Side-chain changes in a minibinder for an Acidothermus protein

The surface covered by the binder was a largely helical stretch of the tRNA adenosine deaminase-associated protein from Acidothermus, where valine, leucine and alanine side chains formed a nonpolar patch bordered by acidic residues. The binder was a 66-residue minibinder that met this surface with its first two helices. All structures and outcomes described here were computed from a structural model and, though plausible, have not been verified by measurement.

Target sequence, possibly one domain of the protein: MRPRRPCGVGSTSESVERETTVSQLAALVAKDGHRWHGAEIDLGELRDIDDLADAMRLAARGDEPVFVFVEEDDEWFAVVRIDGGEEPRVFVSDVRMLAVSDIAERFFADLVVDTAETETDDAVAGARMRADAQPGGDTGILADFGISAKQLVAMCRREGQVPADVITEIADQLGCVDEIEVYR

Starting binder sequence: SEKEKSKRRLKRLLEQARMFYAAGDMAKYRLVIILVNALAPYMPRNDAEELLRTGGKAGRRRLANN

Here is the predicted structure of the unmutated complex.
Amino acid sequence: MRPRRPCGVGSTSESVERETTVSQLAALVAKDGHRWHGAEIDLGELRDIDDLADAMRLAARGDEPVFVFVEEDDEWFAVVRIDGGEEPRVFVSDVRMLAVSDIAERFFADLVVDTAETETDDAVAGARMRADAQPGGDTGILADFGISAKQLVAMCRREGQVPADVITEIADQLGCVDEIEVYR
Amino acid sequence: SEKEKSKRRLKRLLEQARMFYAAGDMAKYRLVIILVNALAPYMPRNDAEELLRTGGKAGRRRLANN
């Protein structure tokens, strides 16, 4: 029994499965000169940061950077970056999620912990653990695109700030907002 | 199963904290303590109290506030 047409008459079946609450999104953008190429990443098919890094390296255009933006449940986001064949760099908007989110723990916990060996302004920010968000990892991950470590940390601590809006602001600064918005 | 996962995760975090503290890596130690504190509310109370008490013994030498 096939649908005849969308005429507003009641259908005998909901073709919409119960909306799975999409709790996590991951979008890749690869720089290619002044352009960006976007792709969606299914983190559920990957095991860990090494698998994610392999996927990012396959998308890379020469030595140009590749970014992956991850968000989950409007609670946190991460930025992952690879330049050429280098090791991944990661920033997370709230390190507390590394303990309680399966995605954050599986992909980012070890790398963020390893990154914490330098006493930066953001490492000292641990003394301000009273803030709602506790950003961590490589806070300089966007400095060459004009978002300083201090700015990035501040973007995570704005009251009422939603991870998706911060990602959009970052993408706009990078020039890849159109490539990311397709997957949101 | 989620309770067992959280218990294993907390055990690993406490062992990391002991290792970083013993190594003098206070930046990593402080980060791991933040994670321990974030995870503890999701643990069964008895298990959390036991693990934190053991971890507290390992972290007896507090970070100097100097």
């Amino acid at each position: 029994m096939r649908p005849r047409r969308p005429c507003g008459v009641g259908s005998t079946s909901e073709s919409v499965e119960r909306e799975t609450t999409v709790s996590q999104l991951a979008a890749l953008v690869a720089k290619d000169g002044h352009r960006w190429h976007g792709a969606e990443i299914d983190l559920g098919e990957l095991r860990d940061i090494d698998d994610l890094a392999d996927a990012m390296r396959l998308a890379a255009r020469g030595d140009e950077p590749v970014f992956v933006f991850v968000e989950e449940d409007d609670e946190w986001f991460a930025v992952v970056r690879i330049d050429g064949g280098e090791e991944p760099r990661v920033f997370v908007s709230d390190v507390r999620m590394l303990a309680v989110s399966d995605i954050a723990e599986r992909f980012f916990a070890d790398l963020v912990v390893d990154t914490a060996e330098t006493e930066t302004d953001d490492a000292v920010a641990g003394a301000r653990m009273r803030a709602d968000a506790q950003p961590g990892g490589d806070t300089g991950i966007l400095a060459d695109f004009g978002i300083s470590a201090k700015q990035l940390v501040a973007m995570c601590r704005r009251e009422g700030q939603v991870p998706a809006d911060v990602i959009t602001e970052i993408a706009d600064q990078l020039g890849c907002v159109d490539e990311i918005e397709v997957y949101r | 199963s989620e309770k067992e996962k959280s218990k294993r995760r907390l055990k690993r975090l406490l062992e990391q904290a002991r290792m970083f503290y013993a190594a003098g890596d206070m930046a990593k130690y402080r980060l791991v303590i933040i994670l321990v504190n974030a995870l503890a509310p999701y643990m069964p109370r008895n298990d959390a109290e036991e693990l934190l008490r053991t971890g507290g013994k390992a972290g007896r030498r507090r970070l100097a506030n100097n």

At the start, L31, L35 and L39 of the binder's second helix lay along the patch, which included target V95, L98, A99, V112 and V113. Binder K28 and F20 also met V113, while A38 rested on target R96 and Y42 on target V100. From the first helix, K5 formed a salt bridge with target D102, and R9 paired with D102 and E105 while hydrogen bonding to the backbone of A99. Each step below applied its swaps to the running best, the most favorably ranked design up to that point.

Step 1. The binder was altered by N to D at position 37 and Y to K at position 42, and its predicted grip on the target was thereby tightened. Both positions lay in the second helix. Residue 37 made no steady contact before or after, and K42 rested on target V100 as the tyrosine had, probably through the hydrocarbon part of its side chain. Elsewhere, binder R9 lost its salt bridge with target E105, and binder E2 came near the like-charged target D102. These changes did not explain the gain, and neither swap could be credited alone. Both were carried forward.

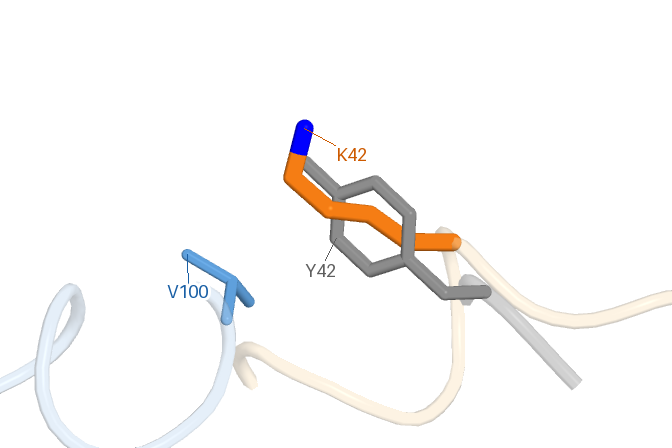
Y to K at binder position 42 beside target V100, with the old side chain in gray, the new one in orange and the target residue in blue. These views use one predicted model apiece and draw its polar contacts as dashes; only those that persist from model to model count as bonds in the text.

Step 2. Relative to the running best, A to R at position 27 with L to I at position 35 made a far poorer predicted binder. In the second helix, A27 had touched target E119 and L35 had packed against L98 and A99, but the variant could not be placed reliably on the target. Isoleucine branches close to the backbone and may have fitted the patch badly, or arginine may have been too large for the alanine's place. Neither swap was kept.

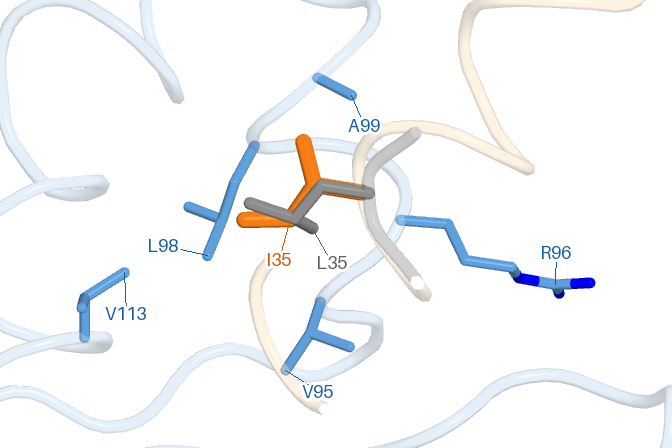
L to I at position 35, with the designs superimposed, among target V95, R96, L98, A99 and V113.

Step 3. Binding was examined for the variant with E to D at position 2 and L to K at position 39, and the predicted result was a heavy loss. E2, in the first helix, had sat near target D102, and L39, in the second, had covered target A99. No dependable arrangement of the complex emerged. The first swap preserved a charge, whereas the second brought one to a nonpolar contact and was the likelier cause. The pair was discarded.

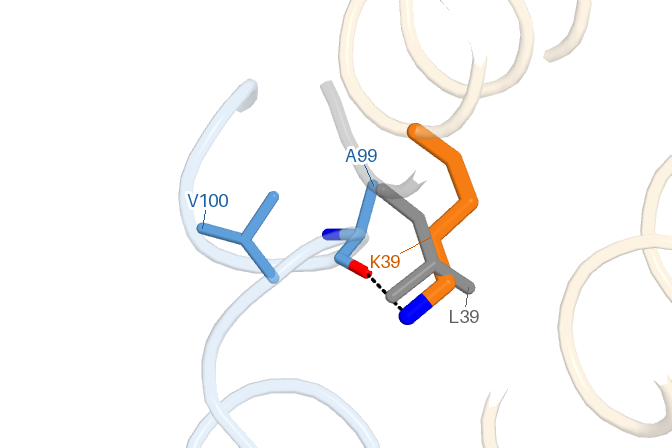
L to K at position 39, near target A99 and V100.

Step 4. When D to E at position 37 was checked, predicted binding came out about even. Neither acid held a steady contact with the target, so the extra methylene group presumably had little to act on. The running best kept D37.

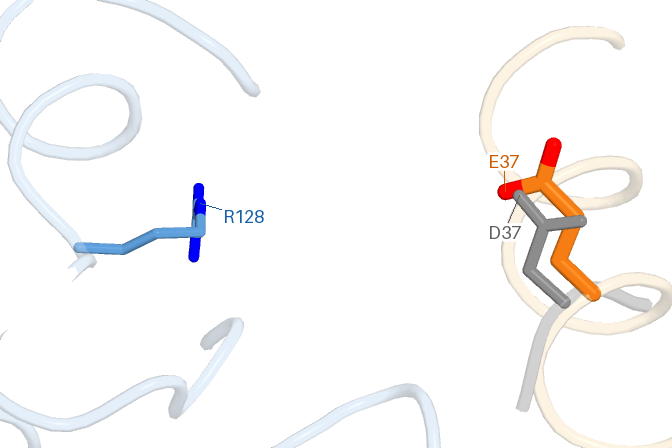
D to E at position 37, with target R128.

Step 5. For R to W at position 9 with K to G at position 28, predicted binding deteriorated sharply. R9 had bonded to target D102 and the backbone of A99, and K28 had lain across target V113 and D114. The model gave the variant no trustworthy position. Tryptophan cannot form a salt bridge, and glycine both removes side-chain packing and tends to destabilize a helix, so either swap could have been responsible. Both were dropped.

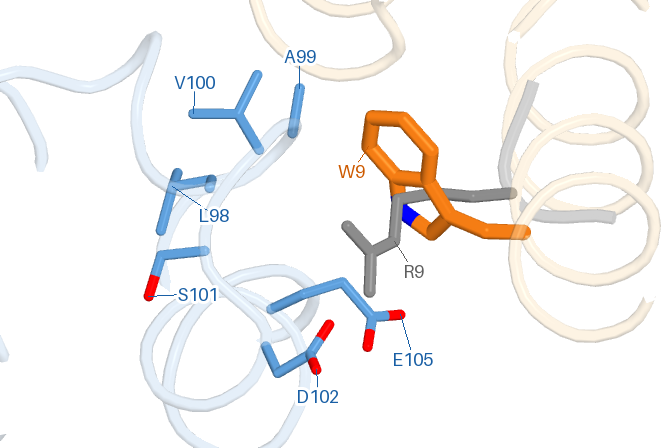
R to W at position 9, with the designs superimposed, near target A99, D102 and E105.

Step 6. The binder was altered by F to W at position 20 and L to E at position 31, and its modelled grip was greatly loosened. F20, in the first helix, had met target V113, while L31 had nestled among V95, V112 and V113. The variant's placement was too uncertain to assign contacts. Burying a carboxylate among valines strips it of water without offering a partner, which probably contributed, although the larger ring at position 20 may also have interfered. The running best stood.

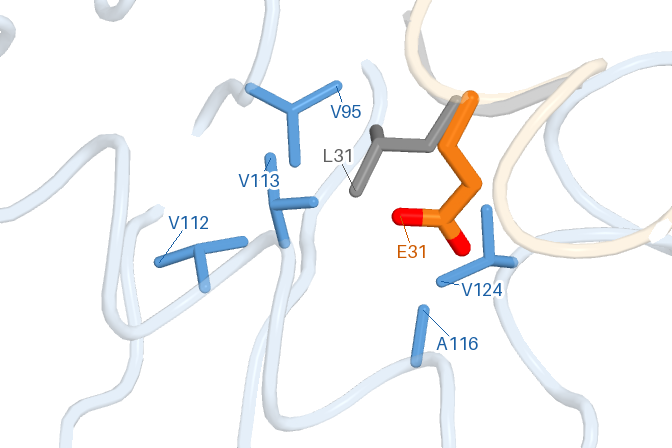
L to E at position 31, with the designs superimposed, among target V95, V112 and V113.

Step 7. Relative to the running best, K to R at position 3 made a better predicted binder. This residue, near the start of the first helix, had no lasting contact with the target in either form, so the contacts offered no explanation. Arginine's somewhat greater helix propensity was one possible reason. R3 was carried forward.

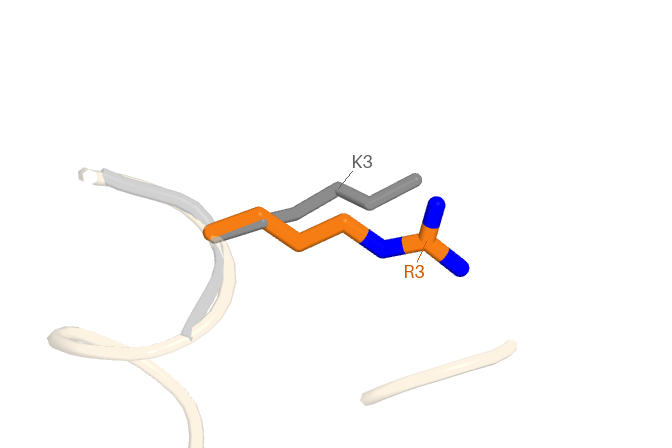
K to R at position 3, with the designs superimposed and no target residue close enough to be drawn.

Step 8. Binding was examined for F to L at position 20 with A to M at position 38, and the computed result was a large loss. L20 only grazed target V113, where the phenylalanine had packed. M38 extended the alanine's contact with target R96 to A99 and V100, and binder R9 regained its salt bridge with E105. The added contacts evidently did not compensate. Thinner cover over V113, crowding by the methionine, or both may have been the cause, and neither swap was kept.

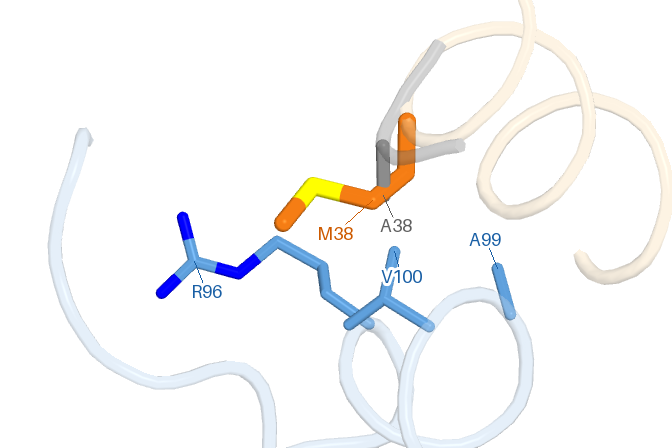
A to M at position 38, against target R96, A99 and V100.

Step 9. A check of K to R at position 5 suggested no real change in predicted binding. Arginine made the same salt bridge with target D102 as lysine, which implied that either form of positive charge served here. K5 remained.

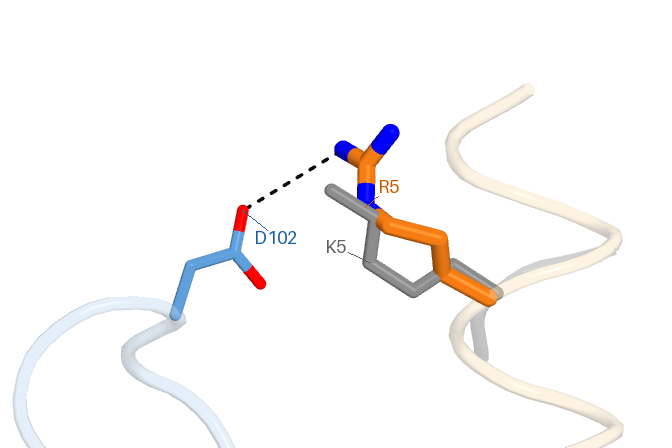
K to R at position 5, beside target D102.

Step 10. For R to H at position 12, predicted binding persisted essentially unchanged. In the running best, R12 of the first helix had formed salt bridges with target E105 and D110, whereas the shorter, mostly neutral histidine only brushed D110. Binder R9 meanwhile paired with E105 again, which may have offset the loss. R12 was retained.

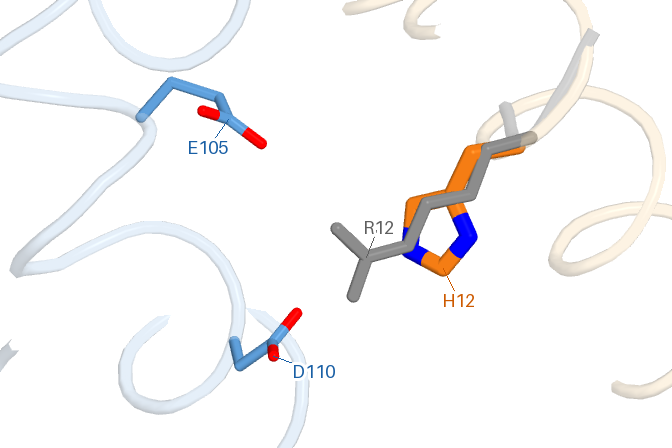
R to H at position 12, near target E105 and D110.

Step 11. The binder was altered by L to N at position 31 and A to R at position 38, and its predicted grip was much weakened. No credible complex was obtained. Asparagine put a polar amide where leucine had met target V95, V112 and V113, and arginine put a bulky positive group where alanine had met target R96. Both were plausible mismatches, and both were set aside.

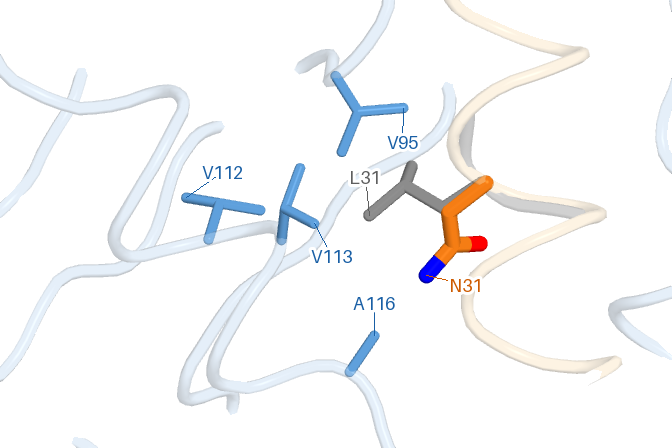
L to N at position 31, with the designs superimposed, among target V95, V112, V113 and A116.

Step 12. Relative to the running best, R to S at position 30 with L to R at position 35 made a much poorer binder in the prediction. The variant found no well-defined seat on the target. R30 had lacked a steady contact, whereas L35 had covered target L98 and A99, so the charge introduced at position 35 was the more probable cause. Neither swap was adopted.

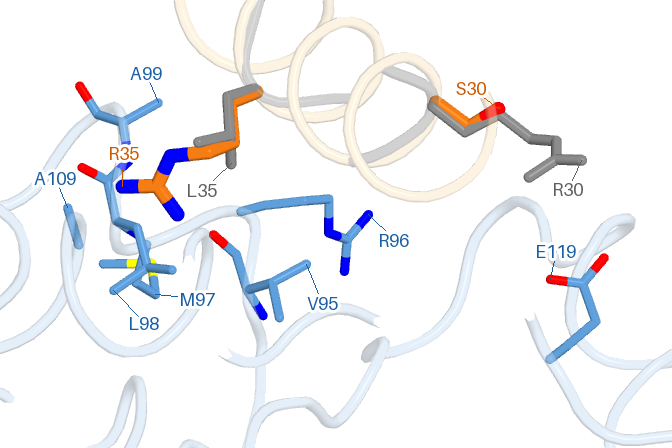
L to R at position 35 and R to S at position 30, with the designs superimposed, near target V95, L98, A99 and E119.

Step 13. Binding was examined for I to Y at position 34 with L to M at position 39, and the predicted result was a steep loss. In the running best these second-helix residues made only light contact, I34 with target V95, R96 and Q134, and L39 with A99 and V100. The variant nevertheless could not be docked with any certainty. Such light contacts explained little, though tyrosine may have needed more room than was available. The running best was unchanged.

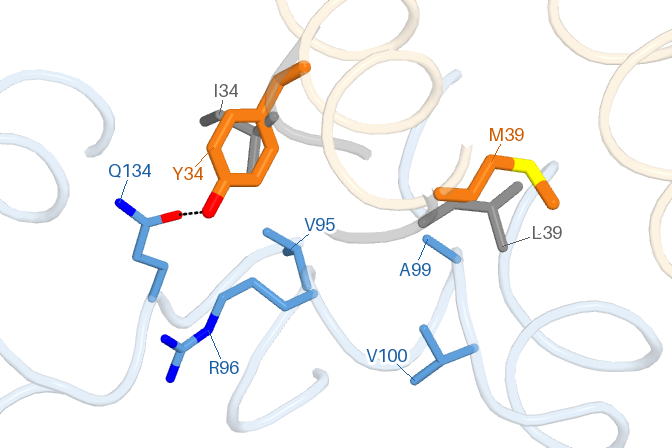
I to Y at position 34 and L to M at position 39, near target V95, R96, A99, V100 and Q134.

Step 14. When E to D at position 2 and K to T at position 28 were checked together, the variant looked like a major downgrade in predicted binding. Its position on the target was unresolved. Short, branched threonine probably could not span target V113 and D114 as lysine had, and it offered no charge to complement the aspartate. The swap at position 2, near target D102, was shared with step 3 and never tested alone, so it could not be cleared. Both swaps were rejected.

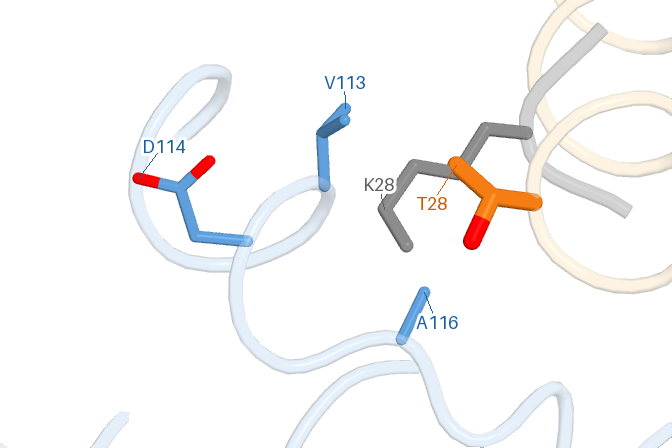
K to T at position 28, beside target V113, D114 and A116.

Step 15. For R to K at position 30 with L to M at position 31, predicted binding held about level. Residue 30 remained without a steady partner. M31 kept the leucine's contacts with target V95, V112 and V113 and also reached A116, which binder A27 now touched too, and binder R9 recovered its salt bridge with E105. A flexible nonpolar chain apparently suited the site as well as leucine did, but the extra contacts brought no clear advantage and the swaps were not carried forward.

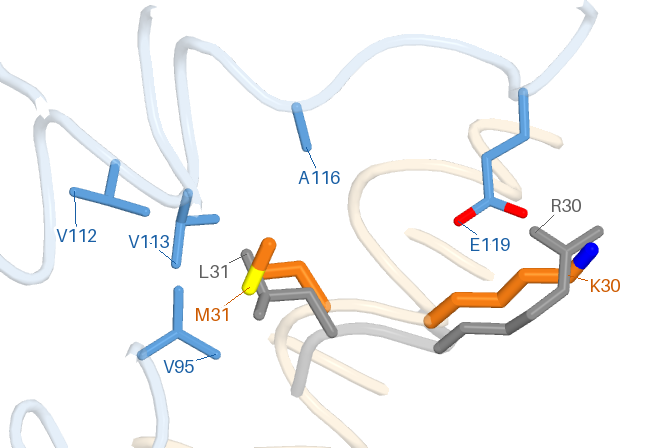
L to M at position 31 and R to K at position 30, near target V95, V112, V113, A116 and E119.

Step 16. The binder was altered by L to F at position 31 alone, and its predicted grip was severely loosened. The ring touched target L98 and A116 in addition to V95, V112 and V113. Since methionine had been tolerated, this suggested that nonpolar character was not sufficient and that a broad, rigid ring fitted poorly between the valines. L31 stayed.

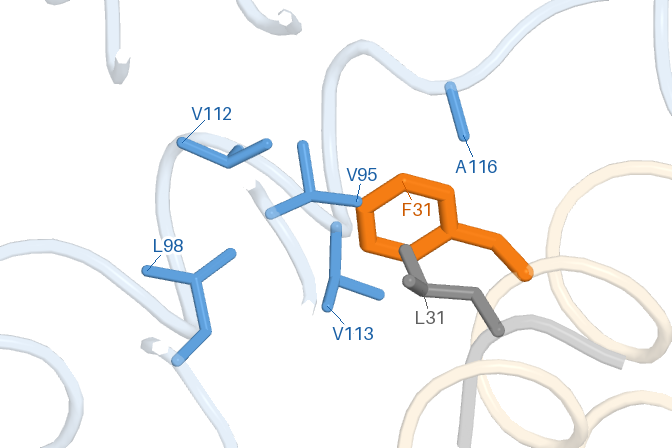
L to F at position 31, among target V95, L98, V112, V113 and A116.

Step 17. Relative to the running best, N to D at position 46 with K to P at position 57 made a better predicted binder. The positions lay in the third and fourth helices, and neither had a steady target contact before or after. Any benefit was presumably indirect, through the binder's shape or charge, and could not be assigned to one swap. Both were kept.

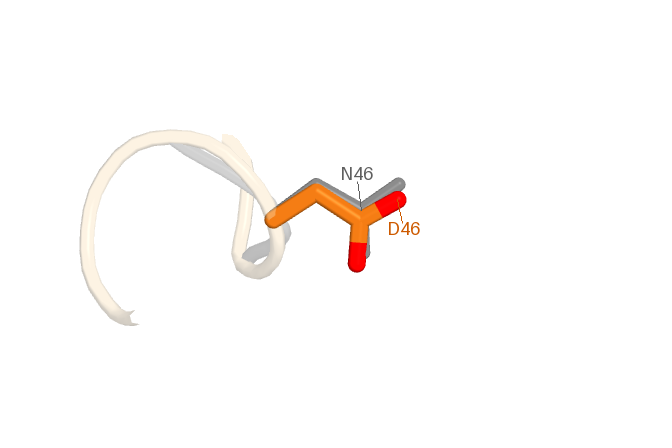
N to D at position 46, with the designs superimposed and no target residue close enough to be drawn.

The design from step 17 was the best overall, with far better predicted binding than the start and a confidently modelled interface. It carried R3, D37, K42, D46 and P57, none of which was among its steady target contacts. In this complex binder K28 also hydrogen bonded to the backbone of target A116, and binder R30 formed a salt bridge with target D121.

Final binder sequence: SEREKSKRRLKRLLEQARMFYAAGDMAKYRLVIILVDALAPKMPRDDAEELLRTGGPAGRRRLANN

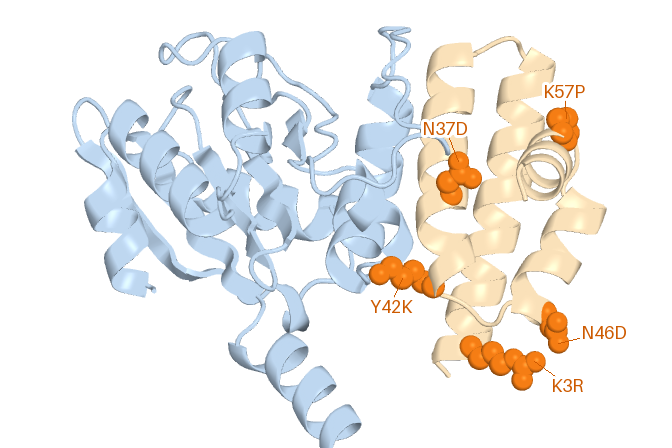
The whole final complex, with the target in pale blue, the binder in pale orange and the side chains that differ from the start as orange spheres.

Taken together, the predictions favored a nonpolar, aliphatic center on the binder's second helix. Position 31 was best served by leucine or methionine against target V95, V112 and V113, and position 35 by leucine against L98 and A99. Around these, the favored designs kept F20 and K28 over target V113, a small A38 against R96, and A27, I34 and L39 nearby, although these residues and L35 were only ever changed in pairs. The acidic border suited positive side chains on the first helix: lysine or arginine at position 5 for target D102, and arginine at position 9 for D102 and the A99 backbone, with position 12 more forgiving. The predictions argued most directly against phenylalanine at position 31 and, less cleanly, against polar or charged groups at 31, 35 and 39, bulk at 34 and 38, and short side chains at 28. They did not reward added contacts as such, and instead favored preserving this center while varying positions outside it.